# Design review: a minibinder for a bacterial Xcc1710-like domain-containing protein

Target sequence: MDVTPLVRSDAQVIQSYAGGGFKISSTQYDGPHYVSIETVTPWTAAKGKTVKDLTLEDFQPLIEVRADIDVVLLGTGEKIGLLSSAMRNALKQAGLTVEVMDTGAACRTYNVLIADGRRVVAALLPTA

Starting binder sequence: NEEEEARIELLGSGNYWGKEDATPKERRQARKFYRAMKKIKRKLRKTVKSKEEYSRLVIKSAKEVLRYLKSQ

This is the structural model for those sequences.
């Protein structure tokens, strides 16, 4: 089938998600993760949290490298969850552009964006 | 050509790029999503020059396409 995004062969590509984890470039990861074209990093501070439980501190590793990030896709789990207006403003003031969607949408949207040379990070809460 | 340069077949034979236990219907919808996004991105590349606006519109479009497919 002809629906293929153009993606570098060495890019981290999200292949599937299930069982509290993700298969990314043929490697299985358990629990919340940050995914970028170059790396996959455990998001240990978010373990066991829903989107409502997230604090600005949970994003600190991304804030520290914000100059290298064009957009963060926040995957909120099985169903879309909401960030409060206070949290959205705090993230913006900290220098992160965050787009919120359920985790499945985040995985698919991430795969669509990595071919365009944008420095996208998927910050993913797992599904059940 | 550009299609051969750095290509990953996200919906290739036997592979599902999404929910692991996807039904055949869910797999078809995933393929529809990527096909729709390929078309949308091509149009946006012609009309939108800002990287930031391009990414925002791709994300907005992705959300809309996924909502439409979910309603099927």
């Amino acid at each position: 089938m002809d629906v293929t995004p153009l993606v570098r062969s060495d890019a981290q590509v999200i292949q599937s998600y299930a069982g509290g984890g993700f298969k990314i470039s043929s490697t299985q990861y358990d629990g919340p993760h940050y995914v970028s074209i170059e790396t996959v990093t455990p998001w240990t501070a978010a373990k066991g949290k829903t989107v409502k439980d997230l604090t600005l501190e949970d994003f600190q590793p991304l804030i520290e490298v914000r100059a290298d990030i064009d957009v963060v896709l926040l995957g909120t789990g099985e169903k879309i969850g909401l960030l409060s207006s206070a949290m959205r403003n705090a993230l913006k003031q900290a220098g992160l552009t965050v787009e919120v969607m359920d985790t499945g949408a985040a995985c698919r949207t991430y795969n669509v964006l990595i071919a365009d040379g944008r420095r996208v990070v998927a910050a993913l809460l797992p599904t059940a | 050509n550009e299609e051969e340069e750095a290509r990953i077949e996200l919906l290739g034979s036997g592979n599902y790029w999404g929910k692991e236990d996807a039904t055949p219907k869910e797999r078809r919808q995933a393929r529809k999503f990527y096909r729709a996004m390929k078309k949308i991105k091509r149009k946006l590349r012609k009309t939108v020059k800002s990287k930031e606006e391009y990414s925002r519109l791709v994300i907005k479009s992705a959300k809309e396409v996924l909502r439409y497919l979910k309603s099927q």

All structures and binding effects described here were computed, not measured.

## Mutant 1: R to Y at position 7, K to P at position 51

The call for this pair was that predicted binding fell sharply. In the starting binder, R7 in the first helix lay against target L6, and K51 in the third against target R118. The mutant could not be placed reliably. Proline may have disturbed its helix, but neither mutation was tested alone. The starting design remained the current lead.

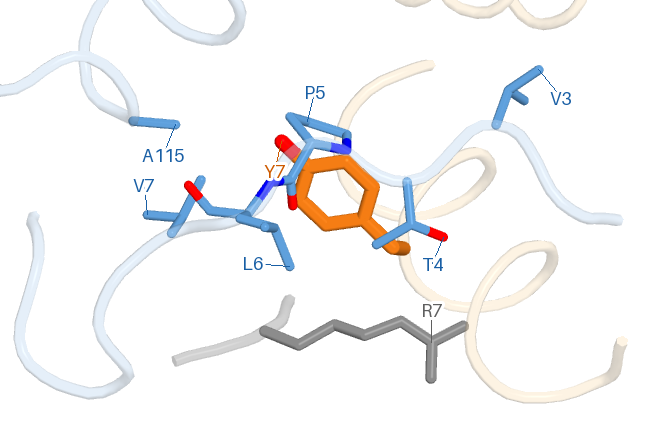
R to Y at position 7, overlaid on the earlier pose near target P5, L6 and V7, with the old side chain gray, the new one orange and target residues blue. Each close-up shows one of several predicted models, with close polar atoms joined by dashes; only those that persist from model to model count as bonds in the text.

## Mutant 2: W to H at position 17, A to W at position 30

With these mutations, the binder likely ranked alongside the current lead, which was kept. Loop residue W17 had only grazed target Q15 and R108, and H17 made no lasting contact. In a shifted pose, W30 brushed the same patch, so little appeared to be lost or gained.

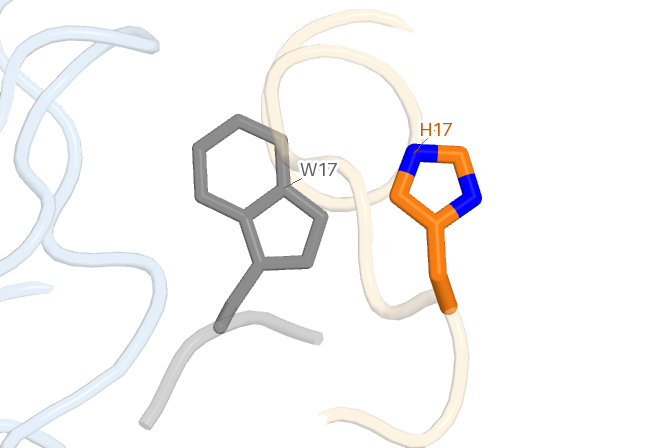
W to H at position 17, with the old binder overlaid on the new pose and no target residue near enough to draw.

## Mutant 3: F to E at position 33, E to Q at position 52

The binder bearing this pair was predicted to stick far worse than the current lead, and had no dependable pose. F33, in the second helix, had rested on target R108 and V112, whereas E52 had no regular partner. Putting a charge into a nonpolar contact was the likelier cause.

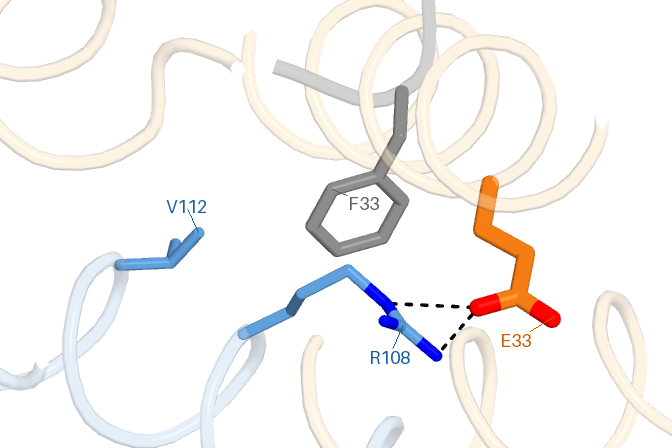
F to E at position 33, beside target R108 and V112.

## Mutant 4: Y to I at position 16, A to F at position 30

Modeling suggested that this mutant lost affinity. I16 made backbone hydrogen bonds with target Y17 and R108, where Y16 had made only light contacts, and F30 found no partner. The accompanying shift pulled binder I8 off target V7 and binder Y34 off target N111 and V112, perhaps outweighing the new loop bonds.

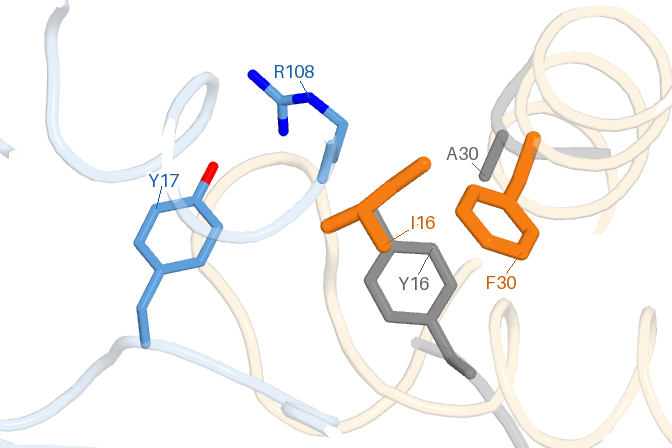
Y to I at position 16 and A to F at position 30, with target Y17 and R108 and the old binder overlaid on the new pose.

## Mutant 5: G to W at position 18, R to K at position 45

Here the predicted call was flat, and neither mutation was kept. W18 preserved the backbone hydrogen bond to target Q15, and K45 the salt bridge to target D116, as another positive side chain could. The pose moved, trading some contacts elsewhere without evident cost.

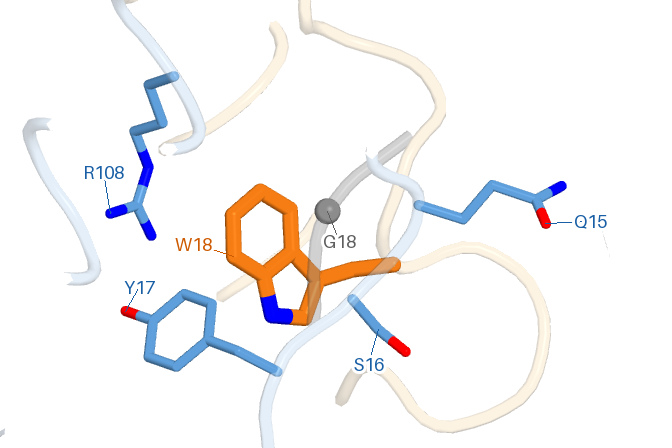
G to W at position 18, near target Q15, S16 and Y17, with the old binder overlaid on the new pose.

## Mutant 6: I to D at position 8, W to F at position 17

This mutant likely ranked level with the current lead and did not replace it. F17 skimmed target Q15 and R108 as tryptophan had. D8 gave up the nonpolar contact with target V7, suggesting that this contact contributed little.

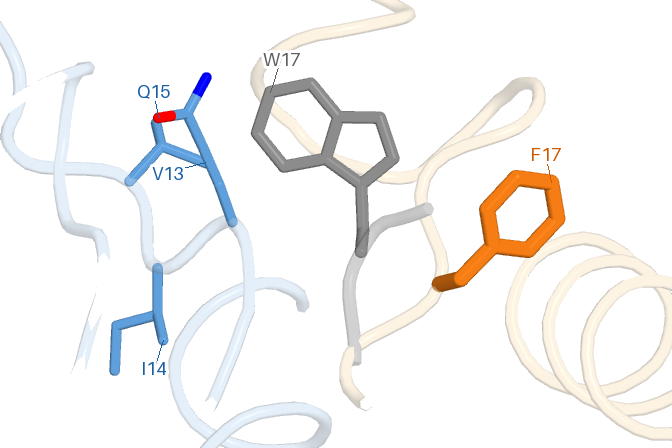
W to F at position 17, beside target V13, I14 and Q15.

## Mutant 7: R to Y at position 7, F to E at position 33

The binder carrying both was expected to hold the target far less well than the current lead. No trustworthy pose emerged to show what replaced the contacts of R7 with target L6 and F33 with target R108 and V112. Each mutation had already appeared in a large loss, so combining them did not separate their effects.

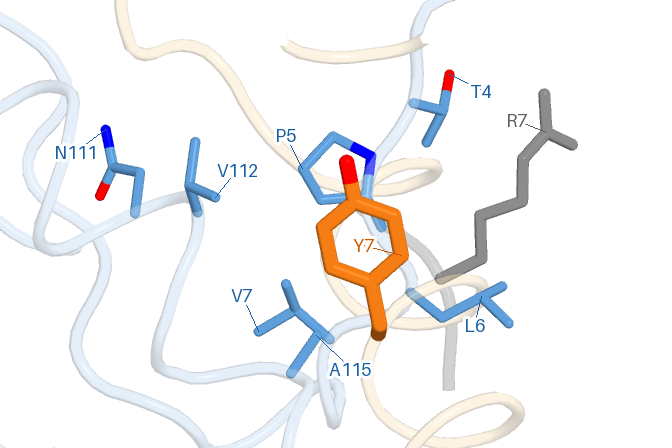
R to Y at position 7, overlaid on the earlier pose near target L6, V7, N111 and A115.

## Mutant 8: W to P at position 17, E to K at position 52

Modeling suggested that the binder retained its affinity, and the current lead stood. P17 still grazed target Q15, while K52 only just reached target R118. Binder Y34 lost its hydrogen bond to target N111, so that bond alone seemed dispensable.

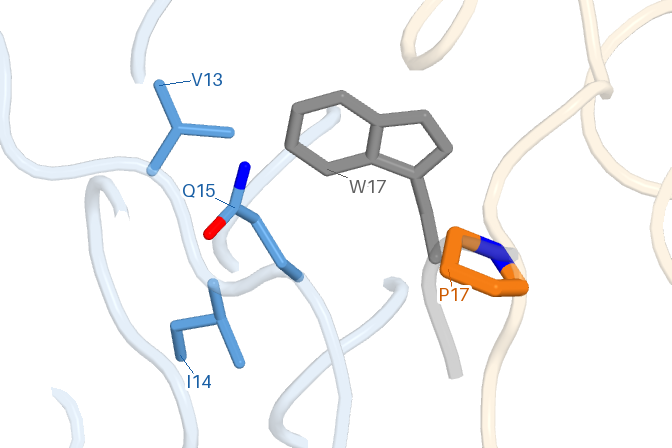
W to P at position 17, beside target V13, I14 and Q15.

## Mutant 9: E to Q at position 20, K to Y at position 41

Predicted binding was down for this pair. Q20 gained a hydrogen bond to target S16. Y41 hydrogen-bonded to target D116 but lost the lysine's hold on target V112, and binder R45 and Y54 lost their bonds to D116. The rigid, uncharged ring may have fitted this site less well than a flexible cation.

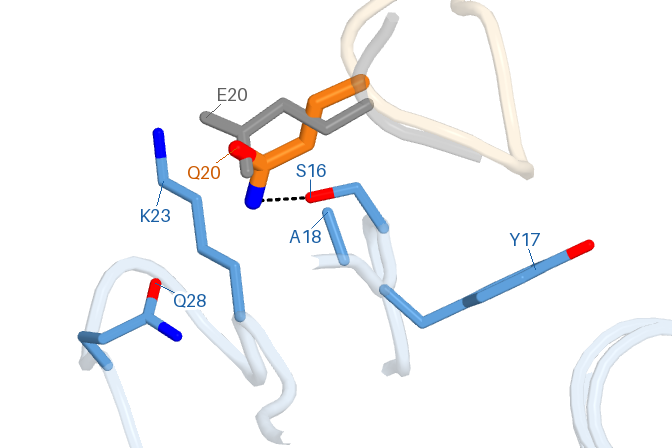
E to Q at position 20, near target S16, A18 and K23.

## Mutant 10: R to L at position 7, W to V at position 17

With these mutations, the binder likely ranked below the current lead. V17 nestled against target I14, C107 and R108, but L7 left target L6 and only brushed A115. Binder I8, Y34 and K63 also lost contacts as the pose shifted, so closer loop packing apparently did not compensate.

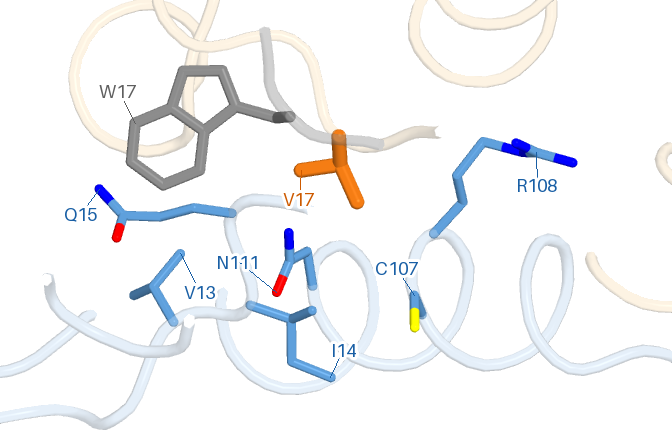
W to V at position 17, near target I14, C107 and R108.

## Mutant 11: F to L at position 33, K to D at position 38

This mutant was predicted to stick less well than the current lead. L33 kept contact with target R108 but no longer reached V112, and binder A62 came off target T109. Position 38 had no stable contact in either form. Leucine was plausibly too small to replace the ring, although the charge reversal could have contributed.

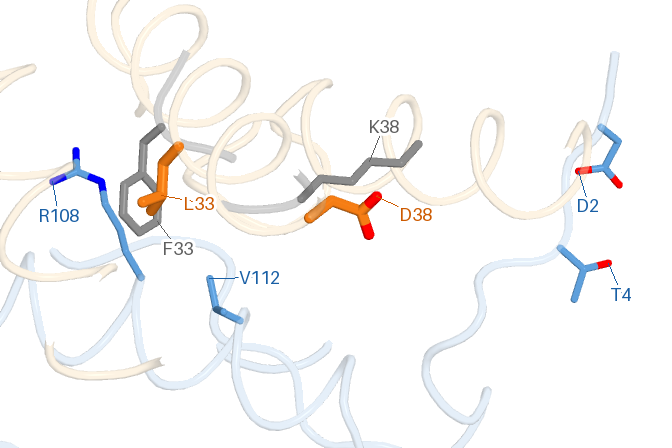
F to L at position 33 and K to D at position 38, with target D2, T4, R108 and V112.

## Mutant 12: K to M at position 19, I to W at position 59

Modeling indicated a large loss of affinity and gave no reliable pose. K19 had scarcely met target Y17, while I59 had fitted against target L73, E99 and L113. Tryptophan was probably too bulky for that spot.

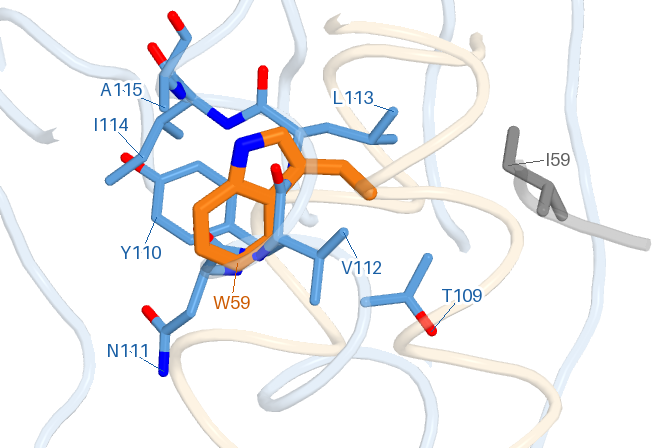
I to W at position 59, overlaid on the earlier pose near target T109, V112 and L113.

## Mutant 13: E to Q at position 9, K to I at position 63

The computed call was that binding went down. I63 still touched target M101 but, lacking an amine, lost the salt bridge to E99 and the hydrogen bond to the V100 backbone. Binder position 9 also lost its bond to target T4. Losses at either site could have mattered.

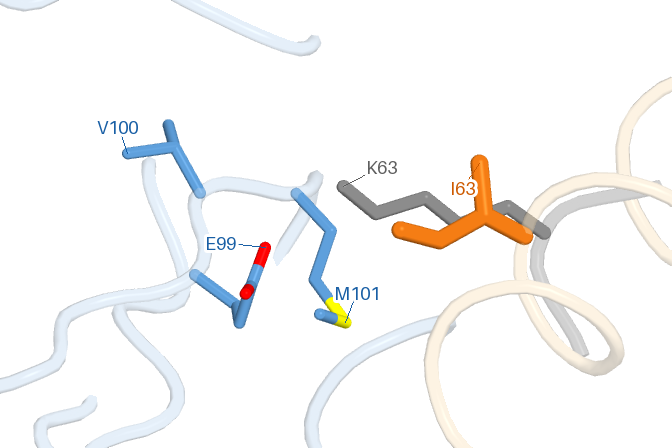
K to I at position 63, beside target E99, V100 and M101.

## Mutant 14: L to Y at position 10, L to N at position 66

With this pair, the binder likely ranked far above the current lead. L66 had lain against target A105 and R108; N66 kept the A105 contact and hydrogen-bonded to R108, a natural donor for its amide oxygen. Y10 lost the leucine's contact with target P5, and the shifted pose shed some others. The new bond was the most plausible source of the gain, though it was not isolated. This mutant became the current lead, carrying both mutations forward.

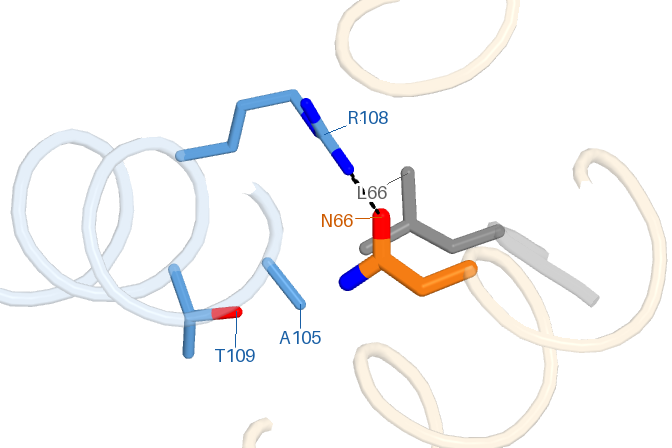
L to N at position 66, beside target A105, R108 and T109.

## Mutant 15: Y to L at position 34, K to L at position 41

Predicted binding was steeply down here. Y34 had covered target R108 and V112 and hydrogen-bonded to N111, and L34 kept none of this. L41 still touched target V112 but could neither bond to its backbone nor pair with D116. Stripping both sites probably cost more than new first-helix contacts returned.

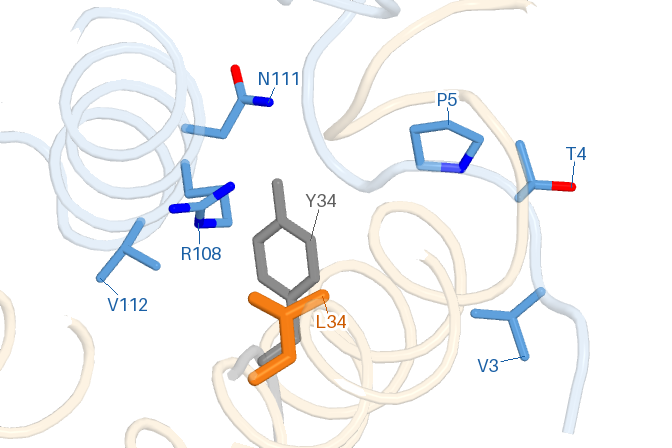
Y to L at position 34, near target R108, N111 and V112.

## Mutant 16: K to Q at position 51, N to L at position 66

The binder bearing these mutations was expected to stick far worse than the current lead. Position 51 grazed target R118 either way, while the restored leucine kept target A105 and lost the bond to R108. Because binder Y10 was still present, this strengthened the case that N66 lay behind the earlier gain.

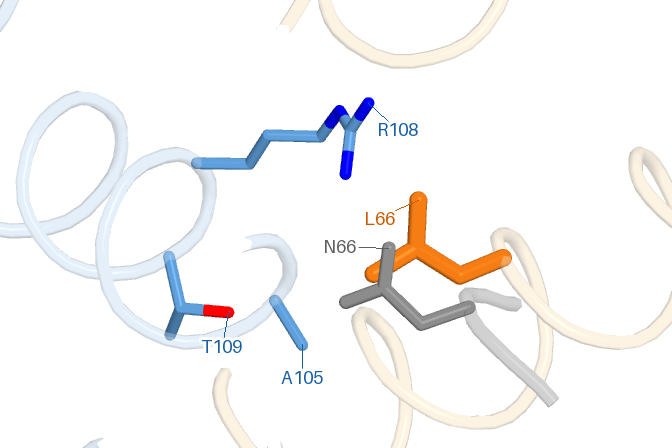
N to L at position 66, beside target A105, R108 and T109.

## Mutant 17: G to Y at position 12, K to Y at position 70

Modeling suggested that affinity held steady, and the current lead was kept. Y70 exchanged a salt bridge with target D102 for packing against R108, and Y12 brushed target A115. New contacts from binder R7 and W17 in the shifted pose may have helped offset the lost charge pair.

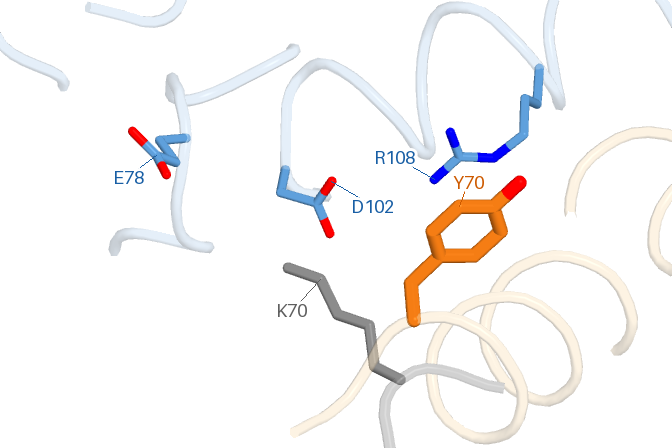
K to Y at position 70, near target E78, D102 and R108.

## Mutant 18: F to Y at position 33, K to V at position 41

The call for this mutant was lower predicted binding. Y33 stayed on target R108 and hydrogen-bonded to T109, but left V112. The short V41 hardly reached target V112 and D116, both of which lysine had bonded. Weaker coverage of V112 from both positions offered a likely explanation.

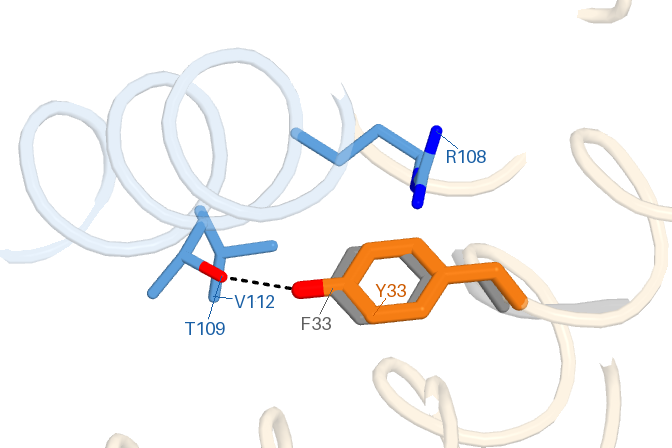
F to Y at position 33, beside target R108, T109 and V112.

## Mutant 19: R to F at position 7, W to D at position 17

With these mutations, the binder likely ranked above the current lead. R7 had made only glancing contacts, whereas F7 settled on the nonpolar target residues V7, V13 and I114. W17 had no lasting partner, whereas D17 formed a salt bridge with target K23 and a hydrogen bond to S26. Either match could have driven the gain. The pose shifted, taking binder R45 and Y54 off target D116 and bringing binder E4 close to that like charge. Both mutations were kept.

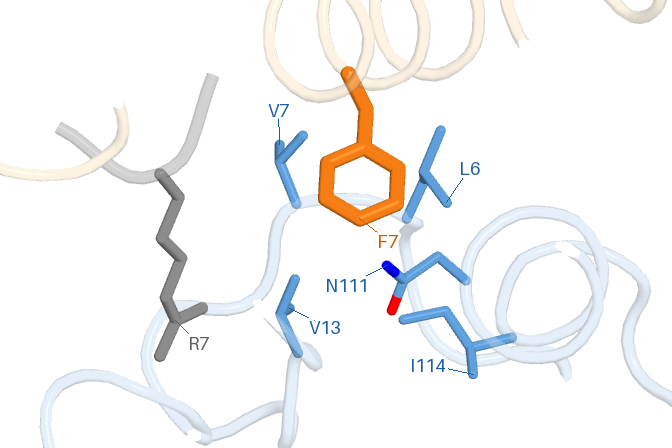
R to F at position 7, near target V7, V13 and I114, with the old binder overlaid on the new pose.

## The final design

Mutant 19 was the best overall, with a confidently modeled interface and predicted binding far above the start. It differed from the starting binder by F7, Y10, D17 and N66.

Final binder sequence: NEEEEAFIEYLGSGNYDGKEDATPKERRQARKFYRAMKKIKRKLRKTVKSKEEYSRLVIKSAKEVNRYLKSQ

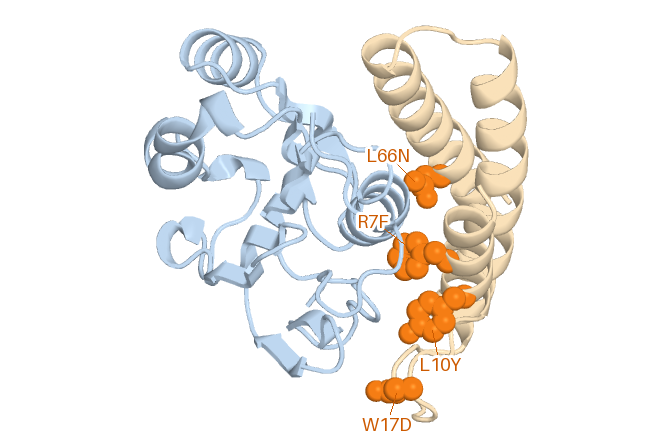
The whole final complex, with the target pale blue, the binder pale orange and side chains that differ from the start as orange spheres.

## What the predictions favored for this target

The modeled interface centered on the target helix running from A105 to I114. The best-supported preference was a small polar side chain, asparagine, at binder position 66, which touched target A105 while bonding to R108. The predictions also favored aromatic F33 and Y34 over target R108 and V112, with binder M37 alongside, and a moderately sized hydrophobic residue at position 59 against target L113.

Around that core, they favored complementary charges: binder K41 opposite target D116, and binder K63 opposite target E99. The pairing of binder K70 with target D102 appeared replaceable. Phenylalanine at position 7, on the target's nonpolar patch, and aspartate at position 17, beside target K23, were favored as a pair. Mutants with tyrosine or leucine at position 7 ranked lower, so hydrophobicity there was no guarantee.

The changes to avoid, all inferred from paired mutations, were glutamate, leucine or tyrosine at binder position 33, leucine at 34 or 66, tryptophan at 59, loss of the positive charge at 41 or 63, and possibly proline at 51. Extra loop contacts did not reliably help, and every mutant in which position 33 or 41 was itself replaced came with weaker predicted binding.